# Mutating a minibinder against a clostridial thioredoxin

The target is thioredoxin from Clostridia.

Target sequence: MTPVTITKENFAELVERAEKPVLVDFWAPWCVYCRRIGPAVDQIAQQYDGQLVVGKVNIDEQPELEERFQVDTIPTLLLFRNGQAGEPLIAPGSKAQIVDWAGL

Starting binder: SVIERIAEKFARKIDEDPAEAFEEALNDFSMELIRVRRRGGSGREELLRELAEQRRELRRLQREWRRRNQ

This is the structural model for those sequences.
């Protein structure tokens, strides 16, 4: 399963009302480190399909979501459970760090 | 300082290619934030706050610039 594209228009359905945890990756096309960690996020979407949903927010297109969640640094990952985000993971260095942080 | 170097590069480029100037400076701040977090050391928390503040302001200016120049 590839990550889903999250927007201000679909956030409520895809994240707030989701029955499974949702791992959200805040990124931008110009962000070098975001592109480096992107494959790890993609691998997690595939490996843990059925256990969680992985989505991506392009902050260039979604400034309202960037502001709402106070995303000051990218990449920033948030894990939503029952529509509520936990502690952010900022600029992870590896897939293993993401897996550990998410409790997977 | 690293903040001064980023600001000087931004200033040289902002009039020629504003979109690229914002993107380069934001990447430079992001890379420095990551580097400082990983390195540790005395004064790390204050430097992280300063870098984050500068990046946040630059991001606000980038968004404002984009709205005007869609």
């Amino acid at each position: 399963m590839t990550p889903v594209t999250i927007t201000k228009e679909n956030f409520a359905e895809l994240v707030e009302r989701a029955e499974k945890p949702v791992l959200v990756d805040f990124w931008a096309p110009w962000c070098v480190y975001c592109r480096r960690i992107g494959p790890a996020v993609d691998q997690i979407a595939q490996q843990y399909d059925g256990q969680l949903v992985v989505g991506k927010v392009n902050i260039d297109e979604q400034p309202e979501l960037e502001e709402r969640f106070q995303v000051d640094t990218i990449p920033t990952l948030l894990l939503f459970r029952n529509g509520q985000a936990g502690e952010p993971l900022i600029a992870p260095g590896s897939k293993a760090q993401i897996v550990d942080w998410a409790g997977l | 300082s690293v903040i001064e170097r980023i600001a000087e590069k931004f200033a040289r480029k902002i009039d020629e290619d504003p979109a690229e100037a914002f993107e380069e400076a934001l990447n430079d701040f992001s890379m420095e934030l990551i580097r400082v977090r990983r390195r540790g050391g005395s004064g790390r928390e204050e430097l992280l706050r300063e870098l984050a503040e500068q990046r946040r302001e630059l991001r606000r200016l980038q968004r404002e610039w984009r709205r005007r120049n869609q």

All structures and binding outcomes here are computed predictions, with no affinity measurements behind them.

## Helix 2 beside the target's T73 and W30

Round 1 tested L33Y in the binder's helix 2, where the leucine only grazed the target's T73. Upon this mutation, the complex was predicted to form more readily, and the variant became the parent, the best design so far and the basis for further mutations. The tyrosine rested against T73, which also gained a hydrogen bond from binder S30 and packing from binder R55. The larger side chain probably filled space that leucine had left open.

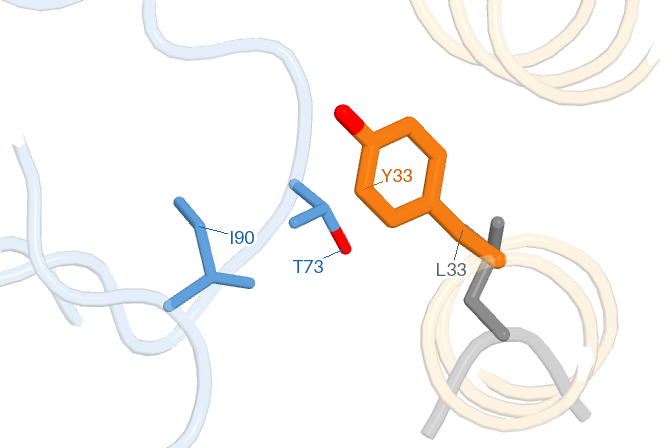
L33Y near the target's T73 and I90, with the old side chain gray, the new one orange and target residues blue. Here and below, any dashes link polar atoms that lie close in one sampled model; a bond that most other predictions lack is treated as absent in the text.

Round 2 tried N27W. Binder N27 had hydrogen-bonded to the backbone of the target's W30 and V32 and leaned on W30. The prediction was a setback, so the parent stayed. No reliable binding geometry emerged, perhaps because a bulky indole could not take over the close backbone contacts of a small amide.

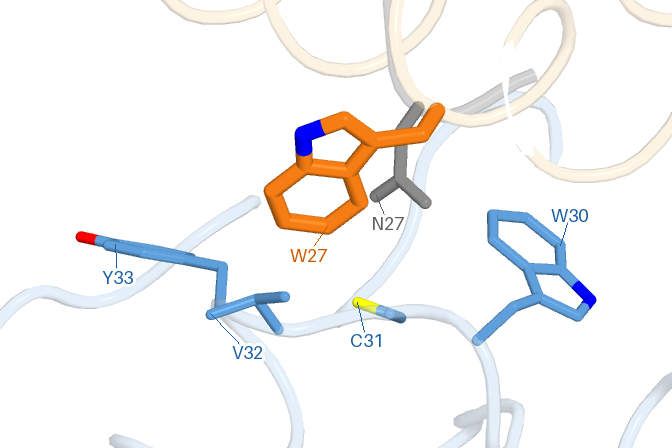
N27W with the target's W30, C31, V32 and Y33.

## Helix 3 and the target's D60 and E66

Round 3 combined R59E+R66I in helix 3. Both arginines had formed salt bridges to the target's D60, while R59 also paired with target E66, packed against target I59 and hydrogen-bonded to its backbone. The model suggested that the pair greatly hindered recognition, and it was dropped. The binder could not be placed with confidence. Removing positive charge and adding a carboxylate beside an acidic patch was a likely cause, though the mutations' shares could not be separated.

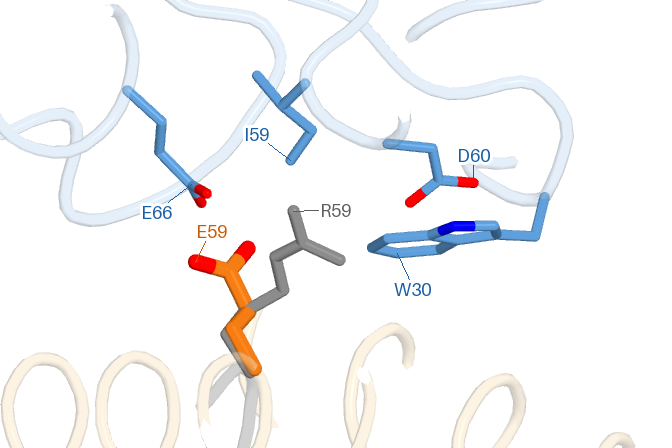
R59E laid onto the parent's pose, with the target's I59, D60 and E66.

Round 4 changed the same binder arginine alone, with R59Y. The predicted outcome was a large loss of affinity, again without a dependable pose, and the parent was retained. Tyrosine offered no salt bridges, and its rigid ring may have been unable to follow arginine's path to the target backbone.

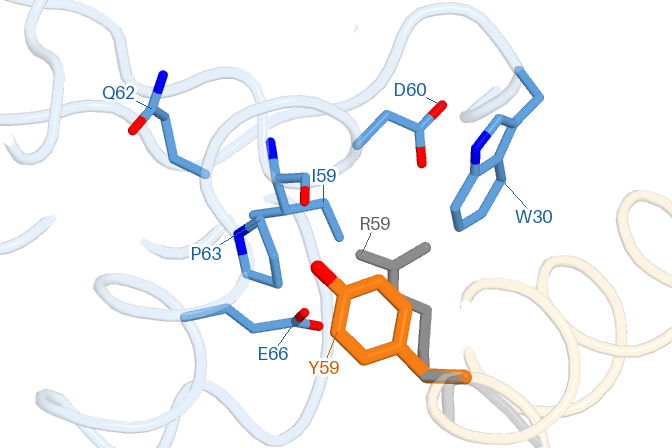
R59Y laid onto the parent's pose, with the target's W30, I59, D60 and E66.

## The central faces of helices 2 and 3

Round 5 introduced S30N+R37M in helix 2. Binder S30 had hydrogen-bonded to the target's T73, and binder R37 had lain against target I90. With these mutations, the modelled complex formed much more readily, making this the new parent. Binder N30 kept the T73 bond, added one to the backbone of target I74, and nestled against target W30 and I74, while binder M37 stayed on I90. The amide's extra reach plausibly mattered, as might a nonpolar partner for I90, but neither mutation was tested alone.

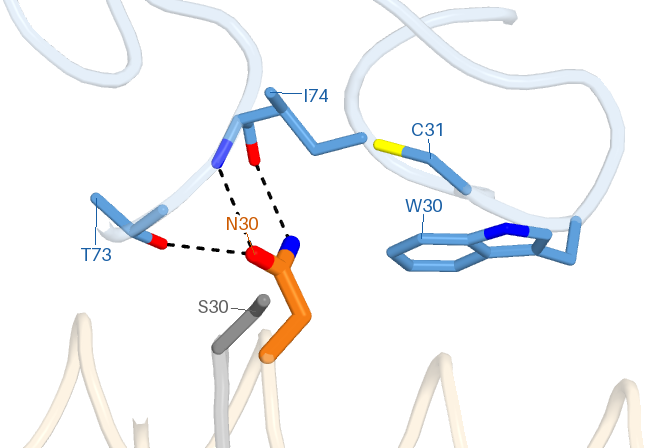
S30N with the target's W30, C31, T73 and I74.

Round 6 tested R55H+R56L in helix 3. Both arginines had paired with the target's E66. R55 also touched target W30 and hydrogen-bonded to the backbone of D72, while R56 bonded to the backbone of target V71 and formed a salt bridge with D72. In summary, the prediction was a major setback, and the pair was discarded. The binder shifted, with its H55 holding only W30 and its L56 making no lasting contact. The shorter, largely uncharged side chains apparently left the acidic surface without partners.

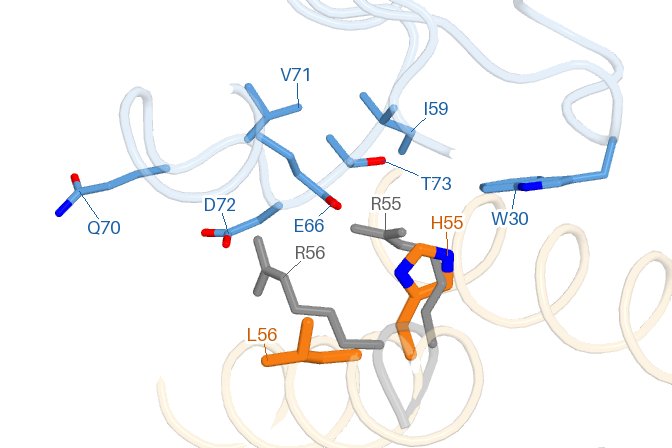
R55H+R56L with the target's W30, E66, V71 and D72.

Round 7 tried Y33E+I34M. Binder Y33 had covered the target's D72 and T73, and binder I34 had touched the target's Y33, T73 and A91. The model suggested little effect on recognition, so the parent stayed. Binder E33 hydrogen-bonded to T73, and binder M34 kept the contacts with target Y33 and A91. Binder N30 lost its T73 bond, but binder R55 gained a salt bridge to D72, so gains and losses may have cancelled.

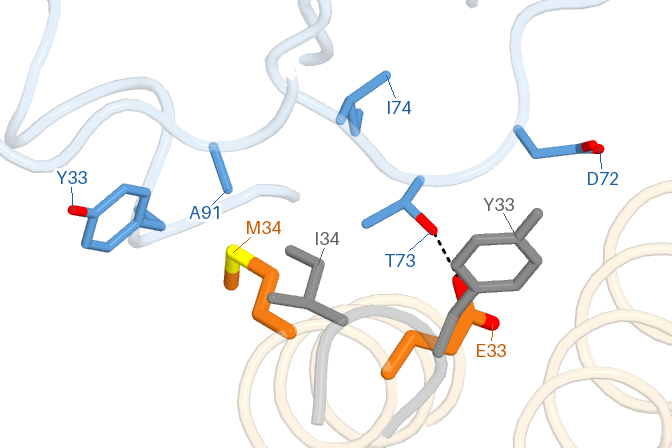
Y33E+I34M with the target's Y33, D72, T73 and A91.

Round 8 paired Y33L+R59Q. The binder's tyrosine had rested on target D72 and T73, and its arginine had bonded to the backbone of target I59 and D60 and formed salt bridges with D60 and E66. The predicted outcome was a steep loss of affinity, and the variant was set aside. No trustworthy pose was found. Undoing round 1 while removing a positive charge near the acidic patch may have been too much at once.

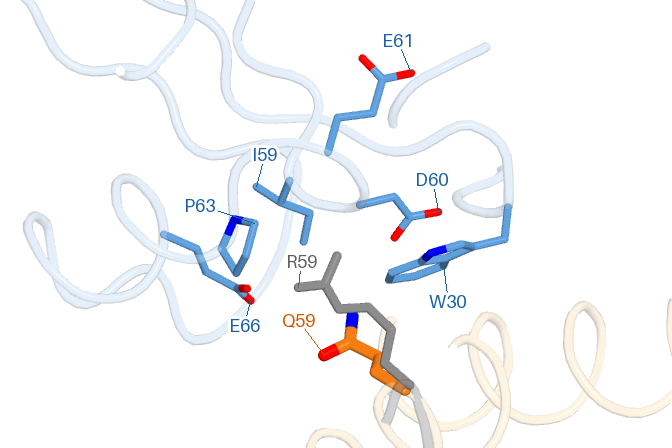
R59Q laid onto the parent's pose, with the target's I59, D60 and E66.

Round 9 made N30M+I34L. Binder N30 had hydrogen-bonded to the target's T73 and I74 backbone, and binder I34 had packed against target Y33, T73 and A91. Upon these mutations, the complex was predicted to form far less readily, leaving the parent in place. Binder M30 touched target W30, T73 and I74 without hydrogen bonding, and binder L34 reached only A91. Nonpolar bulk seemed a poor substitute for the amide, although the leucine's reduced packing could also have contributed.

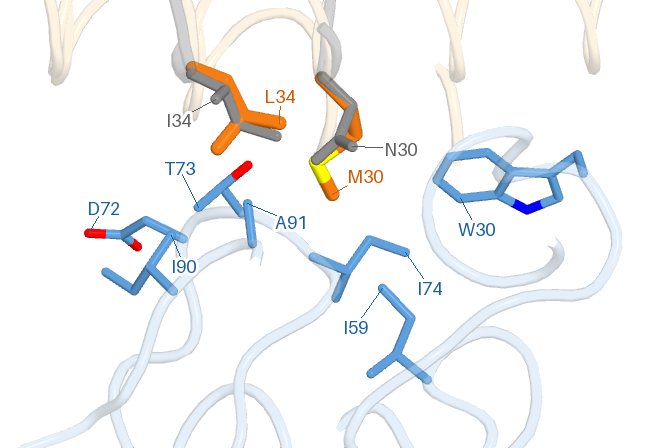
N30M+I34L with the target's W30, T73, I74 and A91.

Round 10 tested N27V+Y33N. Binder N27 had touched the target's W30 and V32 and bonded to the V32 backbone, while binder Y33 lay over target D72 and T73. The computed result was a large setback, and neither mutation was kept. Binder V27 touched only W30, and binder N33 packed against and hydrogen-bonded to T73 but missed D72. Since a polar residue at binder position 33 had been tolerated in round 7, the lost V32 backbone bond was the likelier, though unproven, cause.

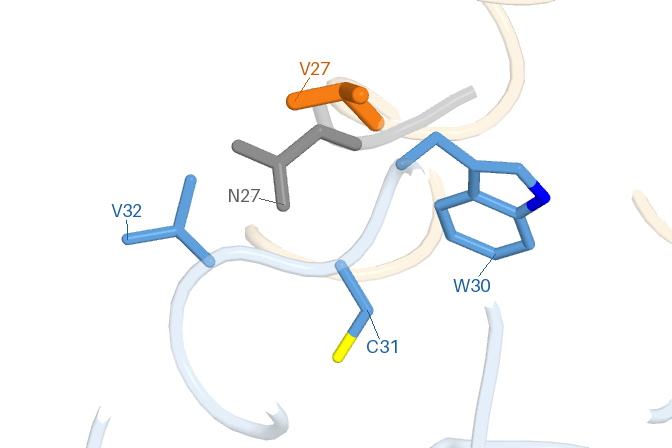
N27V with the target's W30, C31 and V32.

Round 11 combined I34V+R55D. Binder I34 had contacted target Y33, T73 and A91, and binder R55 had linked target W30, E66 and the D72 backbone. The model suggested that recognition was severely hindered, so the parent stood. The binder had no convincing placement. An aspartate near the target's E66 and D72 was probably repelled, and the smaller valine may have loosened the packing.

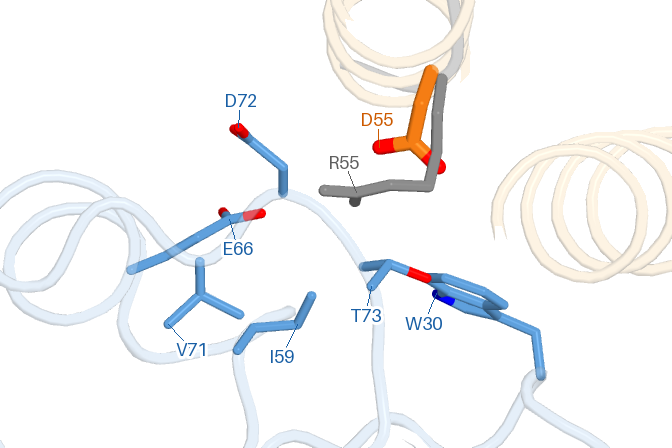
R55D laid onto the parent's pose, with the target's W30, E66 and D72.

## Helix 1 and the flanks of the interface

Round 12 tried E8R in helix 1, where the binder's glutamate had no stable contact with the target. Predicted affinity was essentially unchanged, and the mutation was not carried forward. The arginine found no partner either, suggesting that charge mattered little this far from the target.

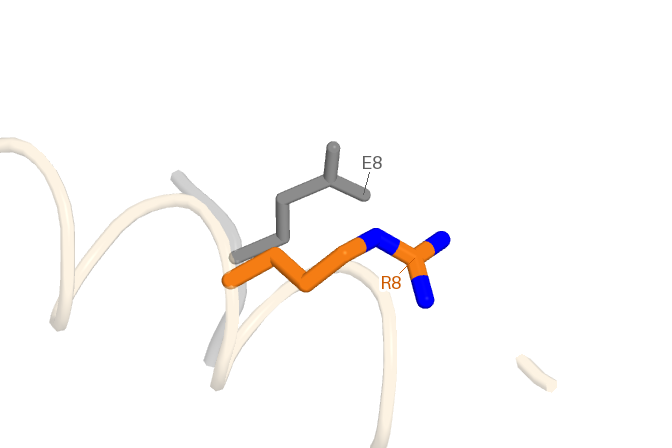
E8R, with no target residue close enough to be drawn.

Round 13 introduced E23D+R56K. Binder E23 had leaned on the target's W30, and binder R56 had paired with target E66 and D72 and bonded to the V71 backbone. With both mutations, the modelled complex formed more readily, and this variant became the parent. Binder D23 still touched W30, and binder K56 kept V71 and D72 but not E66. Elsewhere, binder R63 gained packing on target P63, while binder I34 left target Y33 and T73. These contacts did not clearly explain the gain.

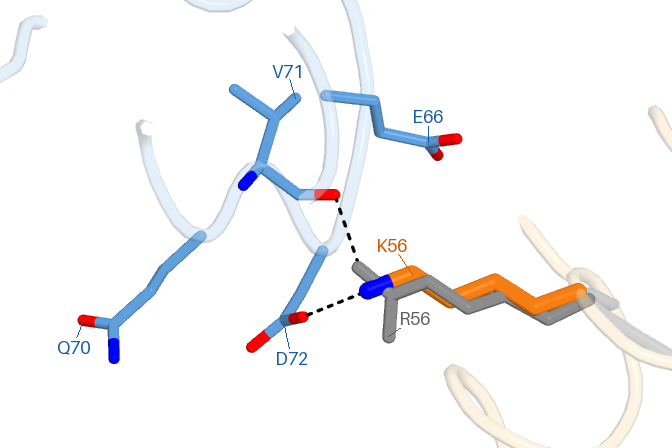
R56K with the target's E66, V71 and D72.

Round 14 tested A52V+Q62G in helix 3. Binder A52 had sat against the target's D72, and binder Q62 had just brushed target D60. Overall, the prediction was a neutral change, so the parent stayed. Binder V52 remained on D72, and G62 made no persistent contact. Binder I34 regained target T73, while binder K56 lost its bonds to target V71 and D72 and binder R38 lost its bond to target Y33. Those bonds were apparently dispensable in this variant.

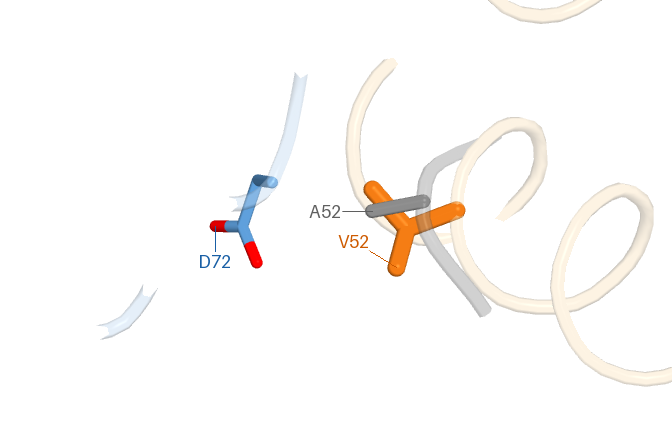
A52V with the target's D72.

Round 15 paired R59Q+Q62K. Binder R59 had bonded to the target's I59 backbone, touched D60 and formed a salt bridge with E66, while binder Q62 lay at the edge of D60. The model suggested enhanced recognition, and the pair entered the parent. Binder Q59 kept the backbone bond, packed against I59 and hydrogen-bonded to D60. Binder K62 formed a salt bridge with D60, and binder R66 gained one with target E61. Unlike in round 8, the glutamine had a new lysine nearby and binder Y33 was intact, either of which may have made the difference.

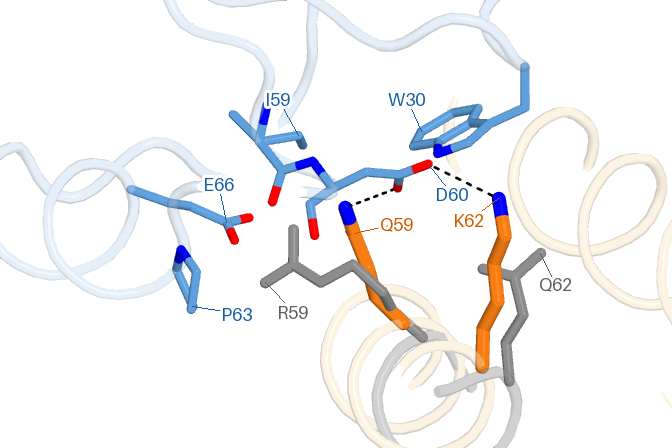
R59Q+Q62K with the target's I59, D60 and E66.

Round 16 made K56D+Q59E. Binder K56 had engaged the target's V71 backbone and D72, and binder Q59 had held target I59 and D60. The predicted outcome was a large loss of affinity, and the variant was rejected. No credible pose remained. The new carboxylates would have faced acidic residues without being able to donate the old hydrogen bonds, which likely explained the loss.

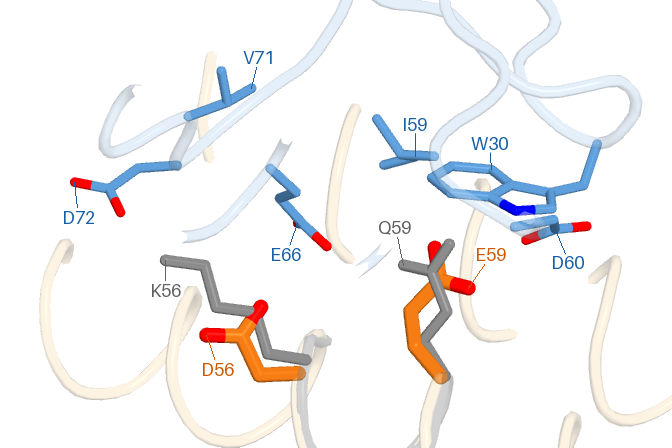
K56D+Q59E laid onto the parent's pose, with the target's I59, D60, V71 and D72.

Round 17 tried L26V+Y33L in helix 2. Binder L26 had packed against the target's W30, and binder Y33 against target D72 and T73. Upon these mutations, the complex was predicted to form less readily, and the parent was kept. Binder V26 still touched W30, but binder L33 reached only T73, and binder N30 lost its T73 hydrogen bond. This agreed with round 1's preference for tyrosine over leucine, though the valine may have shared the cost.

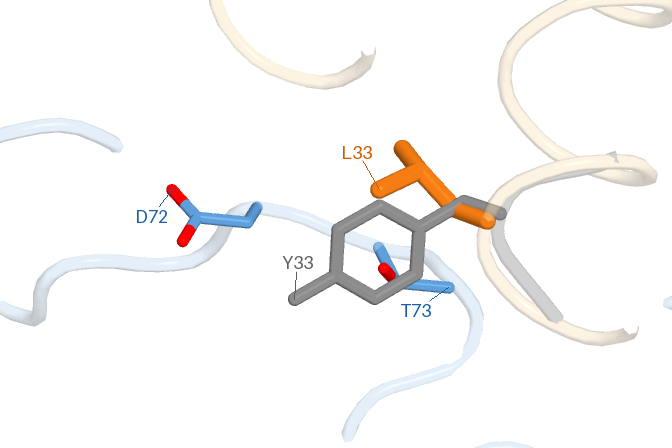
Y33L with the target's D72 and T73.

Round 18 tested D23G+R66Y. Binder D23 had touched the target's W30, and binder R66 had paired with target E61. The computed result was roughly neutral, so the parent stayed. The glycine hardly reached W30, the tyrosine had no lasting partner, and binder Q59 lost its I59 packing and D60 bond, while binder I34 regained target T73. Both mutated positions appeared to be peripheral.

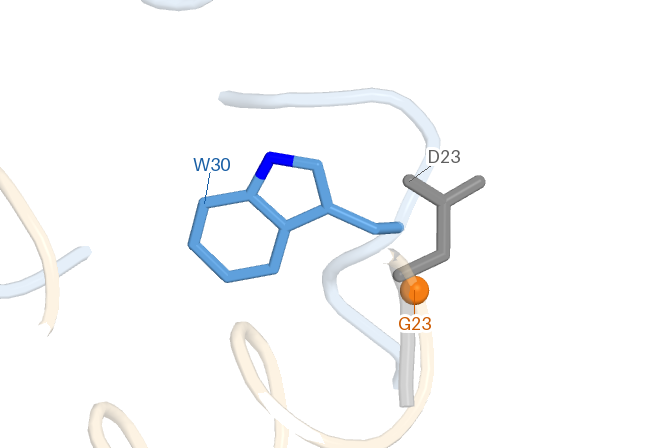
D23G with the target's W30.

## The complete interface

The best design came from round 15 and carried E23D+S30N+L33Y+R37M+R56K+R59Q+Q62K. It was predicted to bind far better than the starting binder, with a confidently modelled interface.

Final binder: SVIERIAEKFARKIDEDPAEAFDEALNDFNMEYIRVMRRGGSGREELLRELAEQRKELQRLKREWRRRNQ

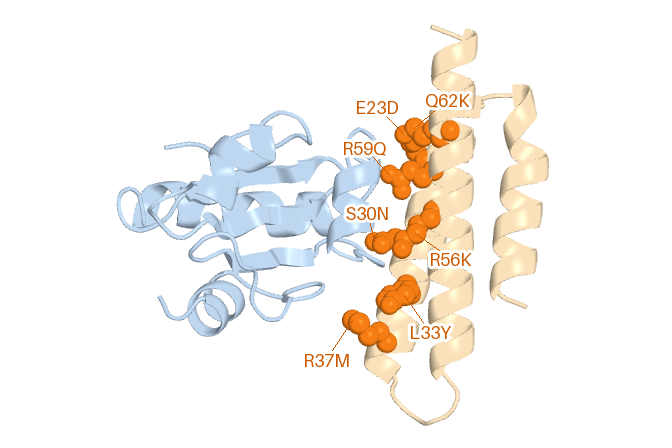
The final complex, with the target pale blue, the binder pale orange and side chains that differ from the start as orange spheres.

Along helix 2, the predictions favor small amides that reach the target's backbone: binder N27 for target V32, and binder N30 for target I74. Larger side chains supply the packing, with binder L26 on target W30, binder I34 on target A91 and binder M37 on target I90. At binder position 33, tyrosine is preferred to leucine beside target D72 and T73, although glutamate was tolerated together with I34M.

Along helix 3, the predictions favor positive charges and hydrogen-bond donors facing the target's D60, E66 and D72. That means arginine at binder position 55, lysine or arginine at 56, and either arginine at 59 or glutamine there with lysine at 62. Binder positions 8, 23 and 66 appear more permissive.

The predictions argue against acidic residues at binder positions 55, 56 and 59, tyrosine at 59, and hydrophobic replacements for the asparagines at 27 and 30. Most of these lessons come from paired mutations, so they apply most firmly to the combinations tested.